# Designing an antibody against pyrimidine/purine nucleoside phosphorylase

The target is pyrimidine/purine nucleoside phosphorylase from Nitrosomonadales, whose residues carry no prefix: MSDRIDNVSVGKKANVFFDGKCVSHSVFFPDGSRKTVGVVLPHSKLTFNVGTPELMEISGGTCQVRIAGESGFKTYAEGSSFSVAANGSFDIHTDADAVHYVCSFG

The starting antibody Fv has heavy (H:) and light (L:) chains, each numbered sequentially: VH: QVQLQQPGAELVRPGASVKLSCKASGYTFDEYNINWFKQRPDQGLEWIGRIIIVYNTVHYNQKFKDKAILTVDRSSSTAYMQLSSLTSEDSAVYYCTRDQWGSHVPYDKEYWGQGTSVTVSS VL: DVVMTQTPLSLPVSLGDQASISCRSSQTVVNELGYSDLHWYLQKPGQSPKLLIYKVSYRASGVPDRFSGSGSGTDFTLKISRVEAEDLGVYFCSQDIKGRYTFGGGTKLEIK

All structures here, and every gain, loss or tie, are computed rather than measured.

## CDR-H3 and CDR-L1

Problem: H:G102 grazes R34, and H:K109 makes no lasting target contact. What do H:G102→Y and H:K109→A do to the starting design?

Solution: The variant ranks about level, so the start stays. H:Y102 meets F105 while L:L33 loses G106, perhaps an even trade.

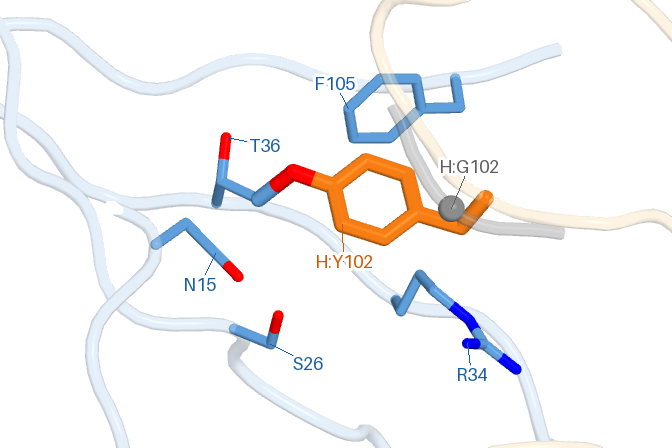
H:G102→Y near R34 and F105, with old side chains gray, new ones orange and target residues blue. Here and below, any dashes link polar atoms that lie close in one sampled model; the discussion ignores those that don't recur across predictions.

Problem: H:S103 touches F105, H:Y107 touches G51, H:K109 is free, and L:L33 lies against L55 and S104 to G106. How do H:S103→L, H:Y107→F, H:K109→L and L:L33→V fare?

Solution: They are predicted to bind far worse and are dropped. The antibody cannot be placed reliably, leaving no contacts to explain why.

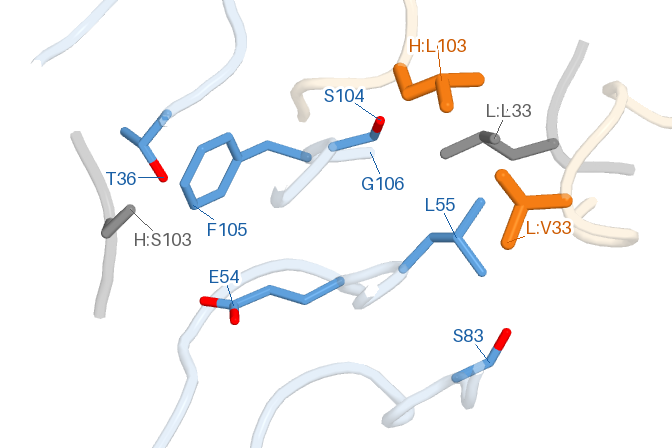
L:L33→V and H:S103→L with T36, L55 and F105.

Problem: With H:Y107 still on G51 and L:L33 beside L55 and the target's C-terminus, what about H:Y107→I and L:L33→F?

Solution: This pair ranks higher and becomes the best design so far. H:I107 adds T52, and L:F33 extends to P53 and E54. The broad ring probably covers this patch more fully, though either change could supply the gain.

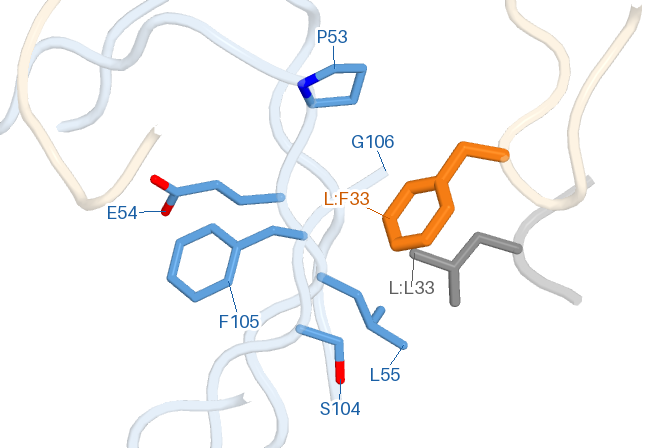
L:L33→F beside P53 to L55 and S104 to G106.

Problem: L:N31 hydrogen-bonds to the G106 backbone, and L:F33 spans the neighboring patch. What follows from L:N31→S and L:F33→L?

Solution: The variant ranks far lower and is discarded. L:S31 loses the bond, L:L33 keeps only G106, and H:V105 and H:I107 release G51. Since leucine covered more in the starting design, the shorter serine may contribute to the slippage.

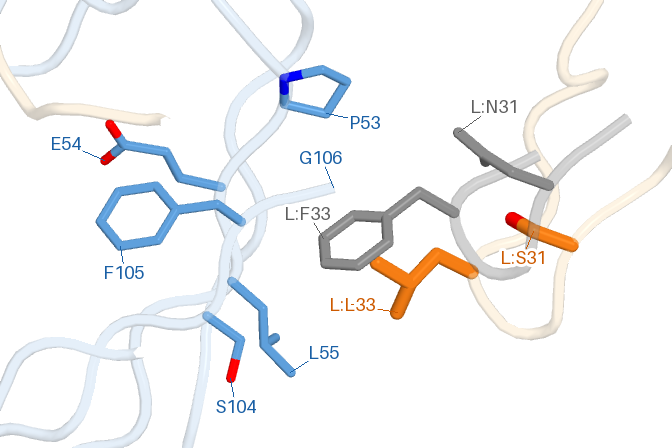
L:F33→L and L:N31→S near P53, L55 and G106.

## Around F28 and along CDR-L2

Problem: H:E31 touches F28, while H:Y55 bonds to the S9 and F28 backbones and rests on F28 to P30. H:T57 grazes P30, and L:K55 touches P53 and bonds to G106. Where do H:E31→W, H:Y55→L, H:T57→M and L:K55→V lead?

Solution: Predicted binding is far worse, with no dependable docking, so none is kept. Leucine and valine cannot make the old side-chain hydrogen bonds, a possible cause.

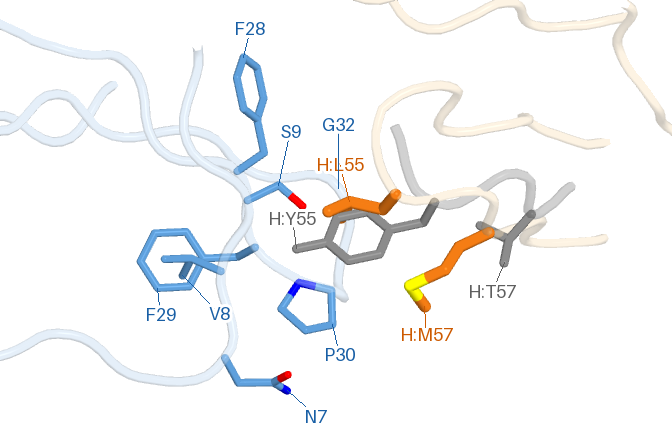
H:Y55→L and H:T57→M near S9, F28 and P30.

Problem: L:A60 in CDR-L2 makes no lasting target contact. What does L:A60→I do?

Solution: It ranks higher and joins the best design so far. Isoleucine also stays off the target, so contacts do not explain the gain.

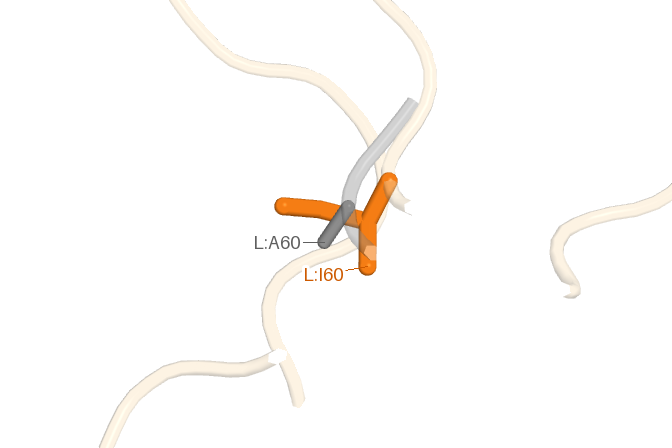
L:A60→I, with no target residue close enough to draw.

Problem: H:R50 in CDR-H2 only brushes D31. How does H:R50→I compare?

Solution: The ranking is essentially unchanged, and arginine stays. H:I50 and H:H59 leave D31, while H:D99 forms a salt bridge with R34 and H:W101 reaches S26 and T36. These shifts may cancel out.

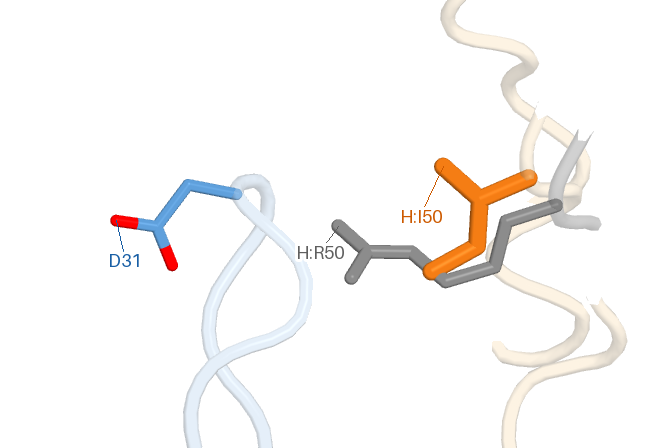
H:R50→I beside D31.

## Backbone contacts across both chains

Problem: H:N33 bonds to the G32 backbone, and H:S103 to R34. H:V105 pairs backbone to backbone with N49 and G51, and framework residue L:Y54 also bonds to G51. What comes of H:N33→K, H:S103→Y, H:V105→Y and L:Y54→F?

Solution: The set ranks far lower and is dropped. H:K33 holds G32, but H:Y103 merely leans on R34, and both H:Y105 and L:F54 lose their G51 bonds. Loosening that target loop is a plausible cost.

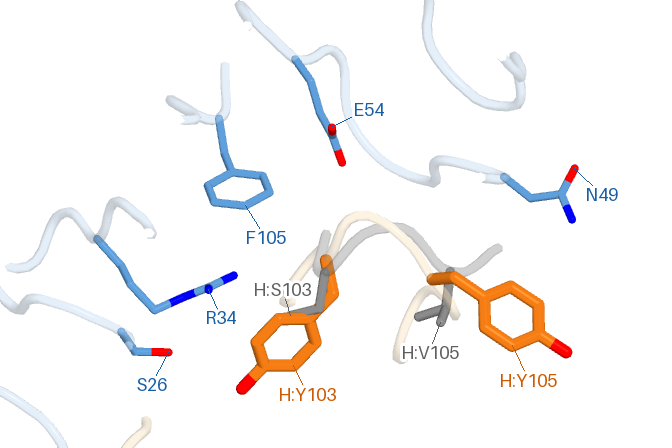
H:S103→Y and H:V105→Y near R34, N49 and F105.

Problem: H:Y55 grips S9 and F28 to P30, L:N31 bonds to G106, L:F33 covers the L55 patch, and L:Y58 touches A86 and N87. How do H:Y55→V, L:N31→Q, L:F33→R and L:Y58→W perform?

Solution: They are predicted to bind far worse and are rejected. No trustworthy arrangement emerges, perhaps because several anchors change at once.

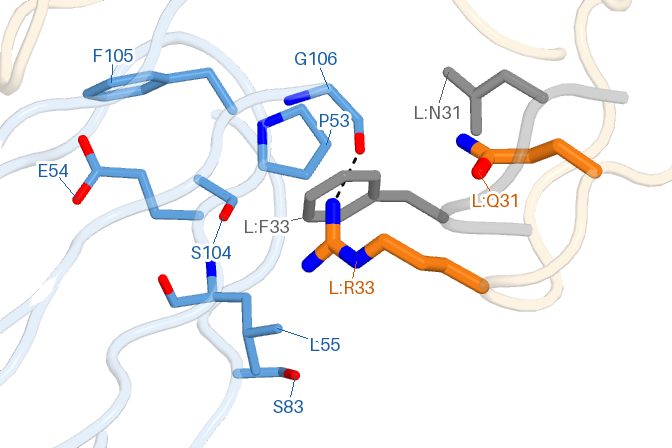
L:F33→R and L:N31→Q near L55, F105 and G106.

Problem: H:N33 bonds to G32, while L:Y35 touches P53 and bonds to the A86 backbone. What happens with H:N33→L and L:Y35→P?

Solution: This variant ranks far lower and is set aside. Its placement is uncertain, but neither new side chain can hydrogen-bond, and proline may distort CDR-L1.

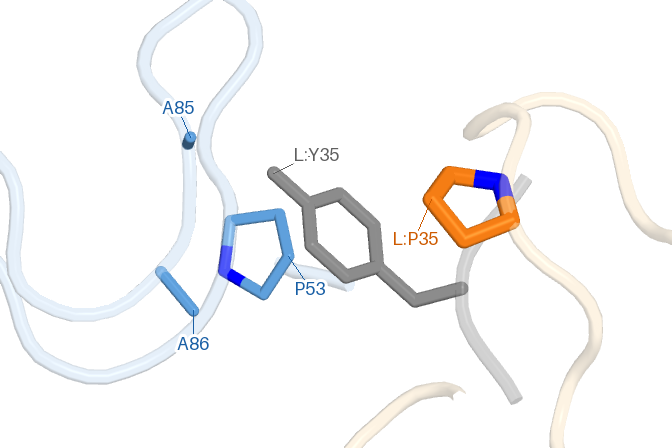
L:Y35→P near P53, A85 and A86.

## The target's strand face

Problem: H:E31 touches F28 and H:S103 bonds to R34, whereas H:I53 and L:E32 have no stable target partner. What do H:E31→F, H:I53→P, H:S103→D and L:E32→K bring?

Solution: Together they are predicted to bind better, making a new best design so far. H:F31 adds G11. H:D103 settles against F17 and F105 and hydrogen-bonds to S24, T36 and Y101, while H:D99 pairs with R34. H:P53 and L:K32 stay off the target. The hydroxyl cluster seems to suit aspartate, but no single change can take the credit.

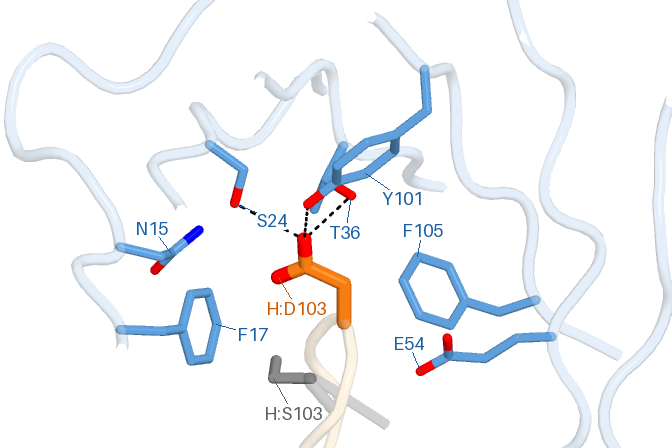
H:S103→D among F17, S24, T36 and Y101.

Problem: H:V54 touches F28, and H:D103 bonds to S24, T36 and Y101. How do H:V54→L and H:D103→Y rank?

Solution: They rank lower and are not kept. H:L54 gains S9 and H:Y103 gains N15, but the T36 bond goes, H:W101 leaves S26 and H:H104 leaves M56. The added bulk may displace neighbors.

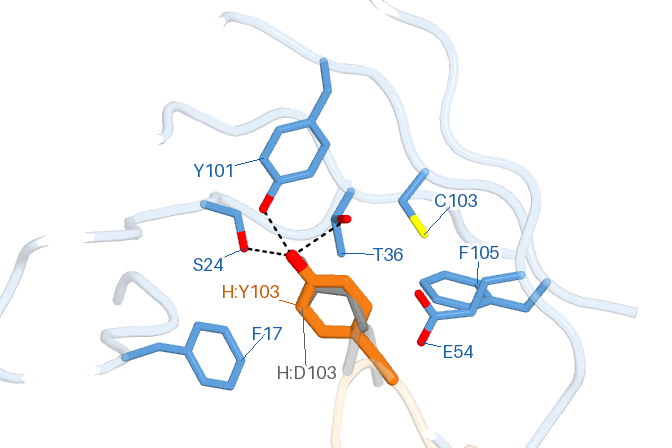
H:D103→Y among S24, T36 and Y101.

Problem: H:F31 touches G11 and F28, and H:W101 spans S26, F28, R34, T36 and F105. H:G102 skims E54 and F105, and L:Y54 bonds to G51. What results from H:F31→T, H:W101→F, H:G102→P and L:Y54→T?

Solution: The variant is predicted to bind far worse and is discarded. H:T31 keeps only F28, H:F101 shifts toward T52, and H:P102 and L:T54 lose touch. H:D103 leaves F17 and S24 for R34, suggesting that the smaller ring or rigid proline reshapes CDR-H3.

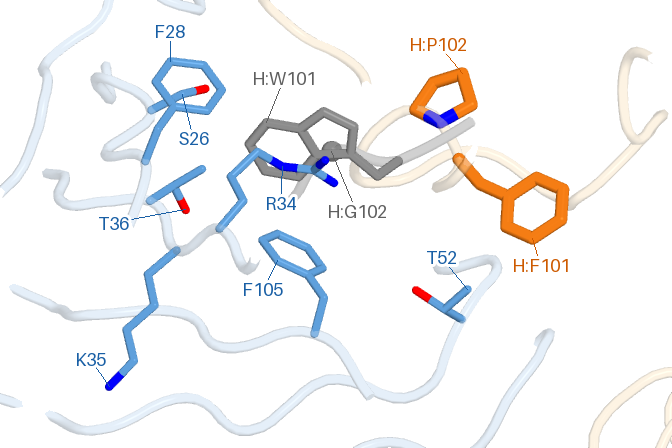
H:W101→F and H:G102→P near R34, T36 and F105.

## Around F105 and P53

Problem: L:F33 covers P53 to L55 and S104 to G106. What does L:F33→N do alone?

Solution: It ranks lower, so phenylalanine stays. Asparagine bonds to the G106 backbone but abandons the rest of the patch, and L:K55 loses its own G106 bond. Broad nonpolar coverage appears to be worth more here.

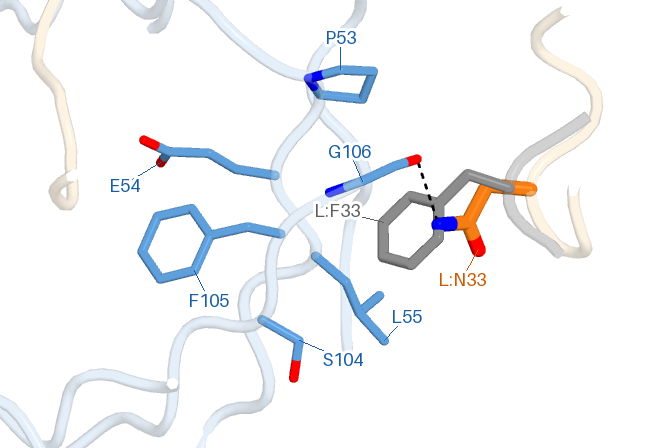
L:F33→N near P53, L55 and G106.

Problem: H:D103 bonds to S24, T36 and Y101. What is the effect of H:D103→T?

Solution: The two rank about equally, and aspartate remains. Threonine keeps the T36 bond and the contacts with F17 and F105, and adds N15. Neither the negative charge nor the S24 and Y101 bonds therefore seems essential.

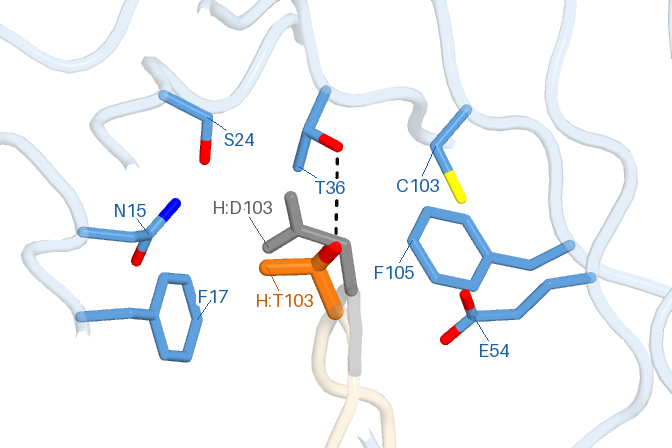
H:D103→T near N15, F17 and T36.

Problem: L:Y35 rests on P53 and A86 and bonds to the A86 backbone. How does L:Y35→L fare?

Solution: Predicted binding is far worse, and tyrosine stays. Leucine keeps P53 but loses A86, and L:F33 slips off P53 and E54. Tyrosine's reach and hydroxyl probably position the whole loop.

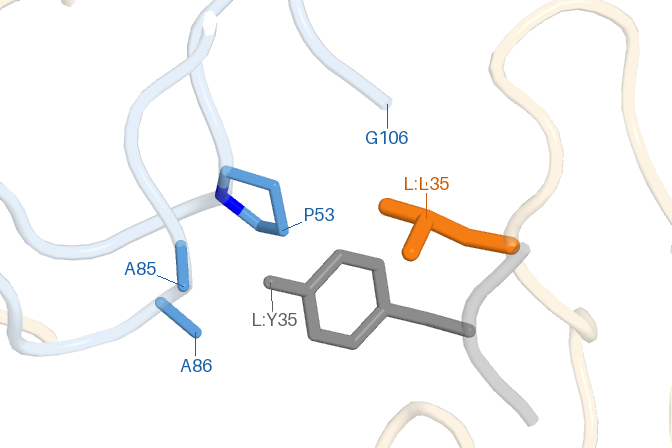
L:Y35→L near P53 and A86.

## From F28 to the C-terminus

Problem: H:F31 touches G11 and F28, while L:K55 lies along T52 and P53 and bonds to G106. What about H:F31→E and L:K55→P?

Solution: The pair ranks far lower and is dropped. H:E31 loses G11, L:P55 touches only A86, and L:N31 also releases G106. Earlier leading designs had H:E31, which makes the proline the likelier cause, though it is not isolated.

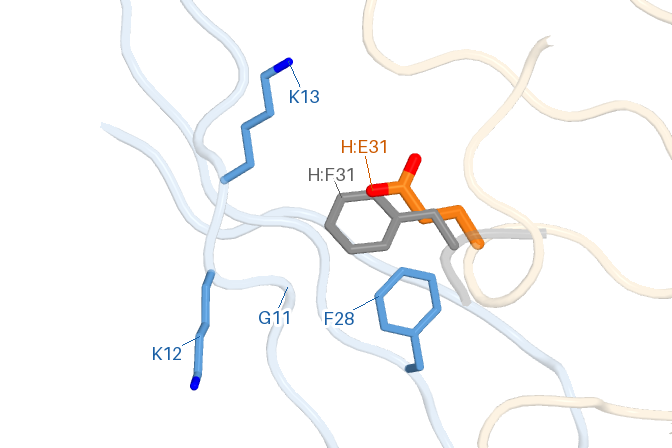
H:F31→E near G11 and F28.

Problem: H:Q100 has no lasting contact, H:W101 spans the strand face, H:D103 bonds to the hydroxyl cluster, and L:F33 covers the L55 patch. How do H:Q100→M, H:W101→T, H:D103→A and L:F33→L compare?

Solution: They are predicted to bind far worse and are rejected. H:M100 stays free, H:T101 only bonds to R34, H:A103 keeps just F105, and L:L33 covers less. The H:D99 salt bridge also breaks. The smaller side chains probably leave too much surface unfilled.

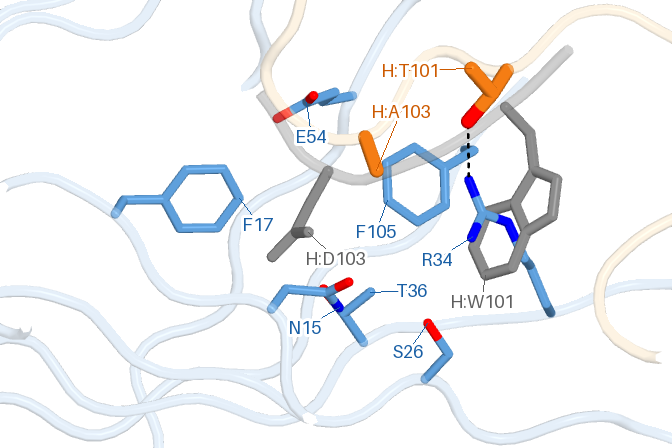
H:D103→A and H:W101→T near F17, R34 and F105.

## What this target wants

The overall best ranks far higher than the start and has a confidently predicted interface. It carries H:E31→F, H:I53→P, H:S103→D, H:Y107→I, L:E32→K, L:L33→F and L:A60→I.

Final design: VH: QVQLQQPGAELVRPGASVKLSCKASGYTFDFYNINWFKQRPDQGLEWIGRIIPVYNTVHYNQKFKDKAILTVDRSSSTAYMQLSSLTSEDSAVYYCTRDQWGDHVPIDKEYWGQGTSVTVSS VL: DVVMTQTPLSLPVSLGDQASISCRSSQTVVNKFGYSDLHWYLQKPGQSPKLLIYKVSYRISGVPDRFSGSGSGTDFTLKISRVEAEDLGVYFCSQDIKGRYTFGGGTKLEIK

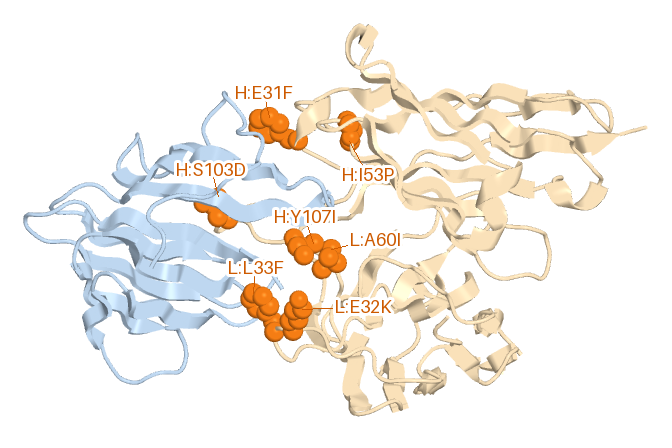
The final complex, with the target pale blue, the binder pale orange and side chains that differ from the start as orange spheres.

The predictions most clearly favor two light-chain aromatics: L:F33 over the L55 patch, and L:Y35 reaching the A86 backbone. They also favor L:I60, for reasons the contacts do not reveal.

In CDR-H3, the modelled interface rests on the large ring of H:W101, a compact polar aspartate or threonine at H:103 bonding to T36, and H:H104 between F17, F48 and E54. H:D99 pairs with R34. H:F31 and H:I107 add nonpolar contact, though both arrived alongside other changes.

Around the rim, the predictions favor keeping side chains that bond to the target's backbone: H:N33 to G32, H:Y55 to S9 and F28, L:Y54 to G51, and L:N31 and L:K55 to G106. The evidence for these comes from combined changes, so their individual importance is uncertain.

The same predictions argue against shrinking the aromatic anchors, removing those hydrogen-bonding groups, crowding H:103, or placing proline at H:102, L:35 or L:55.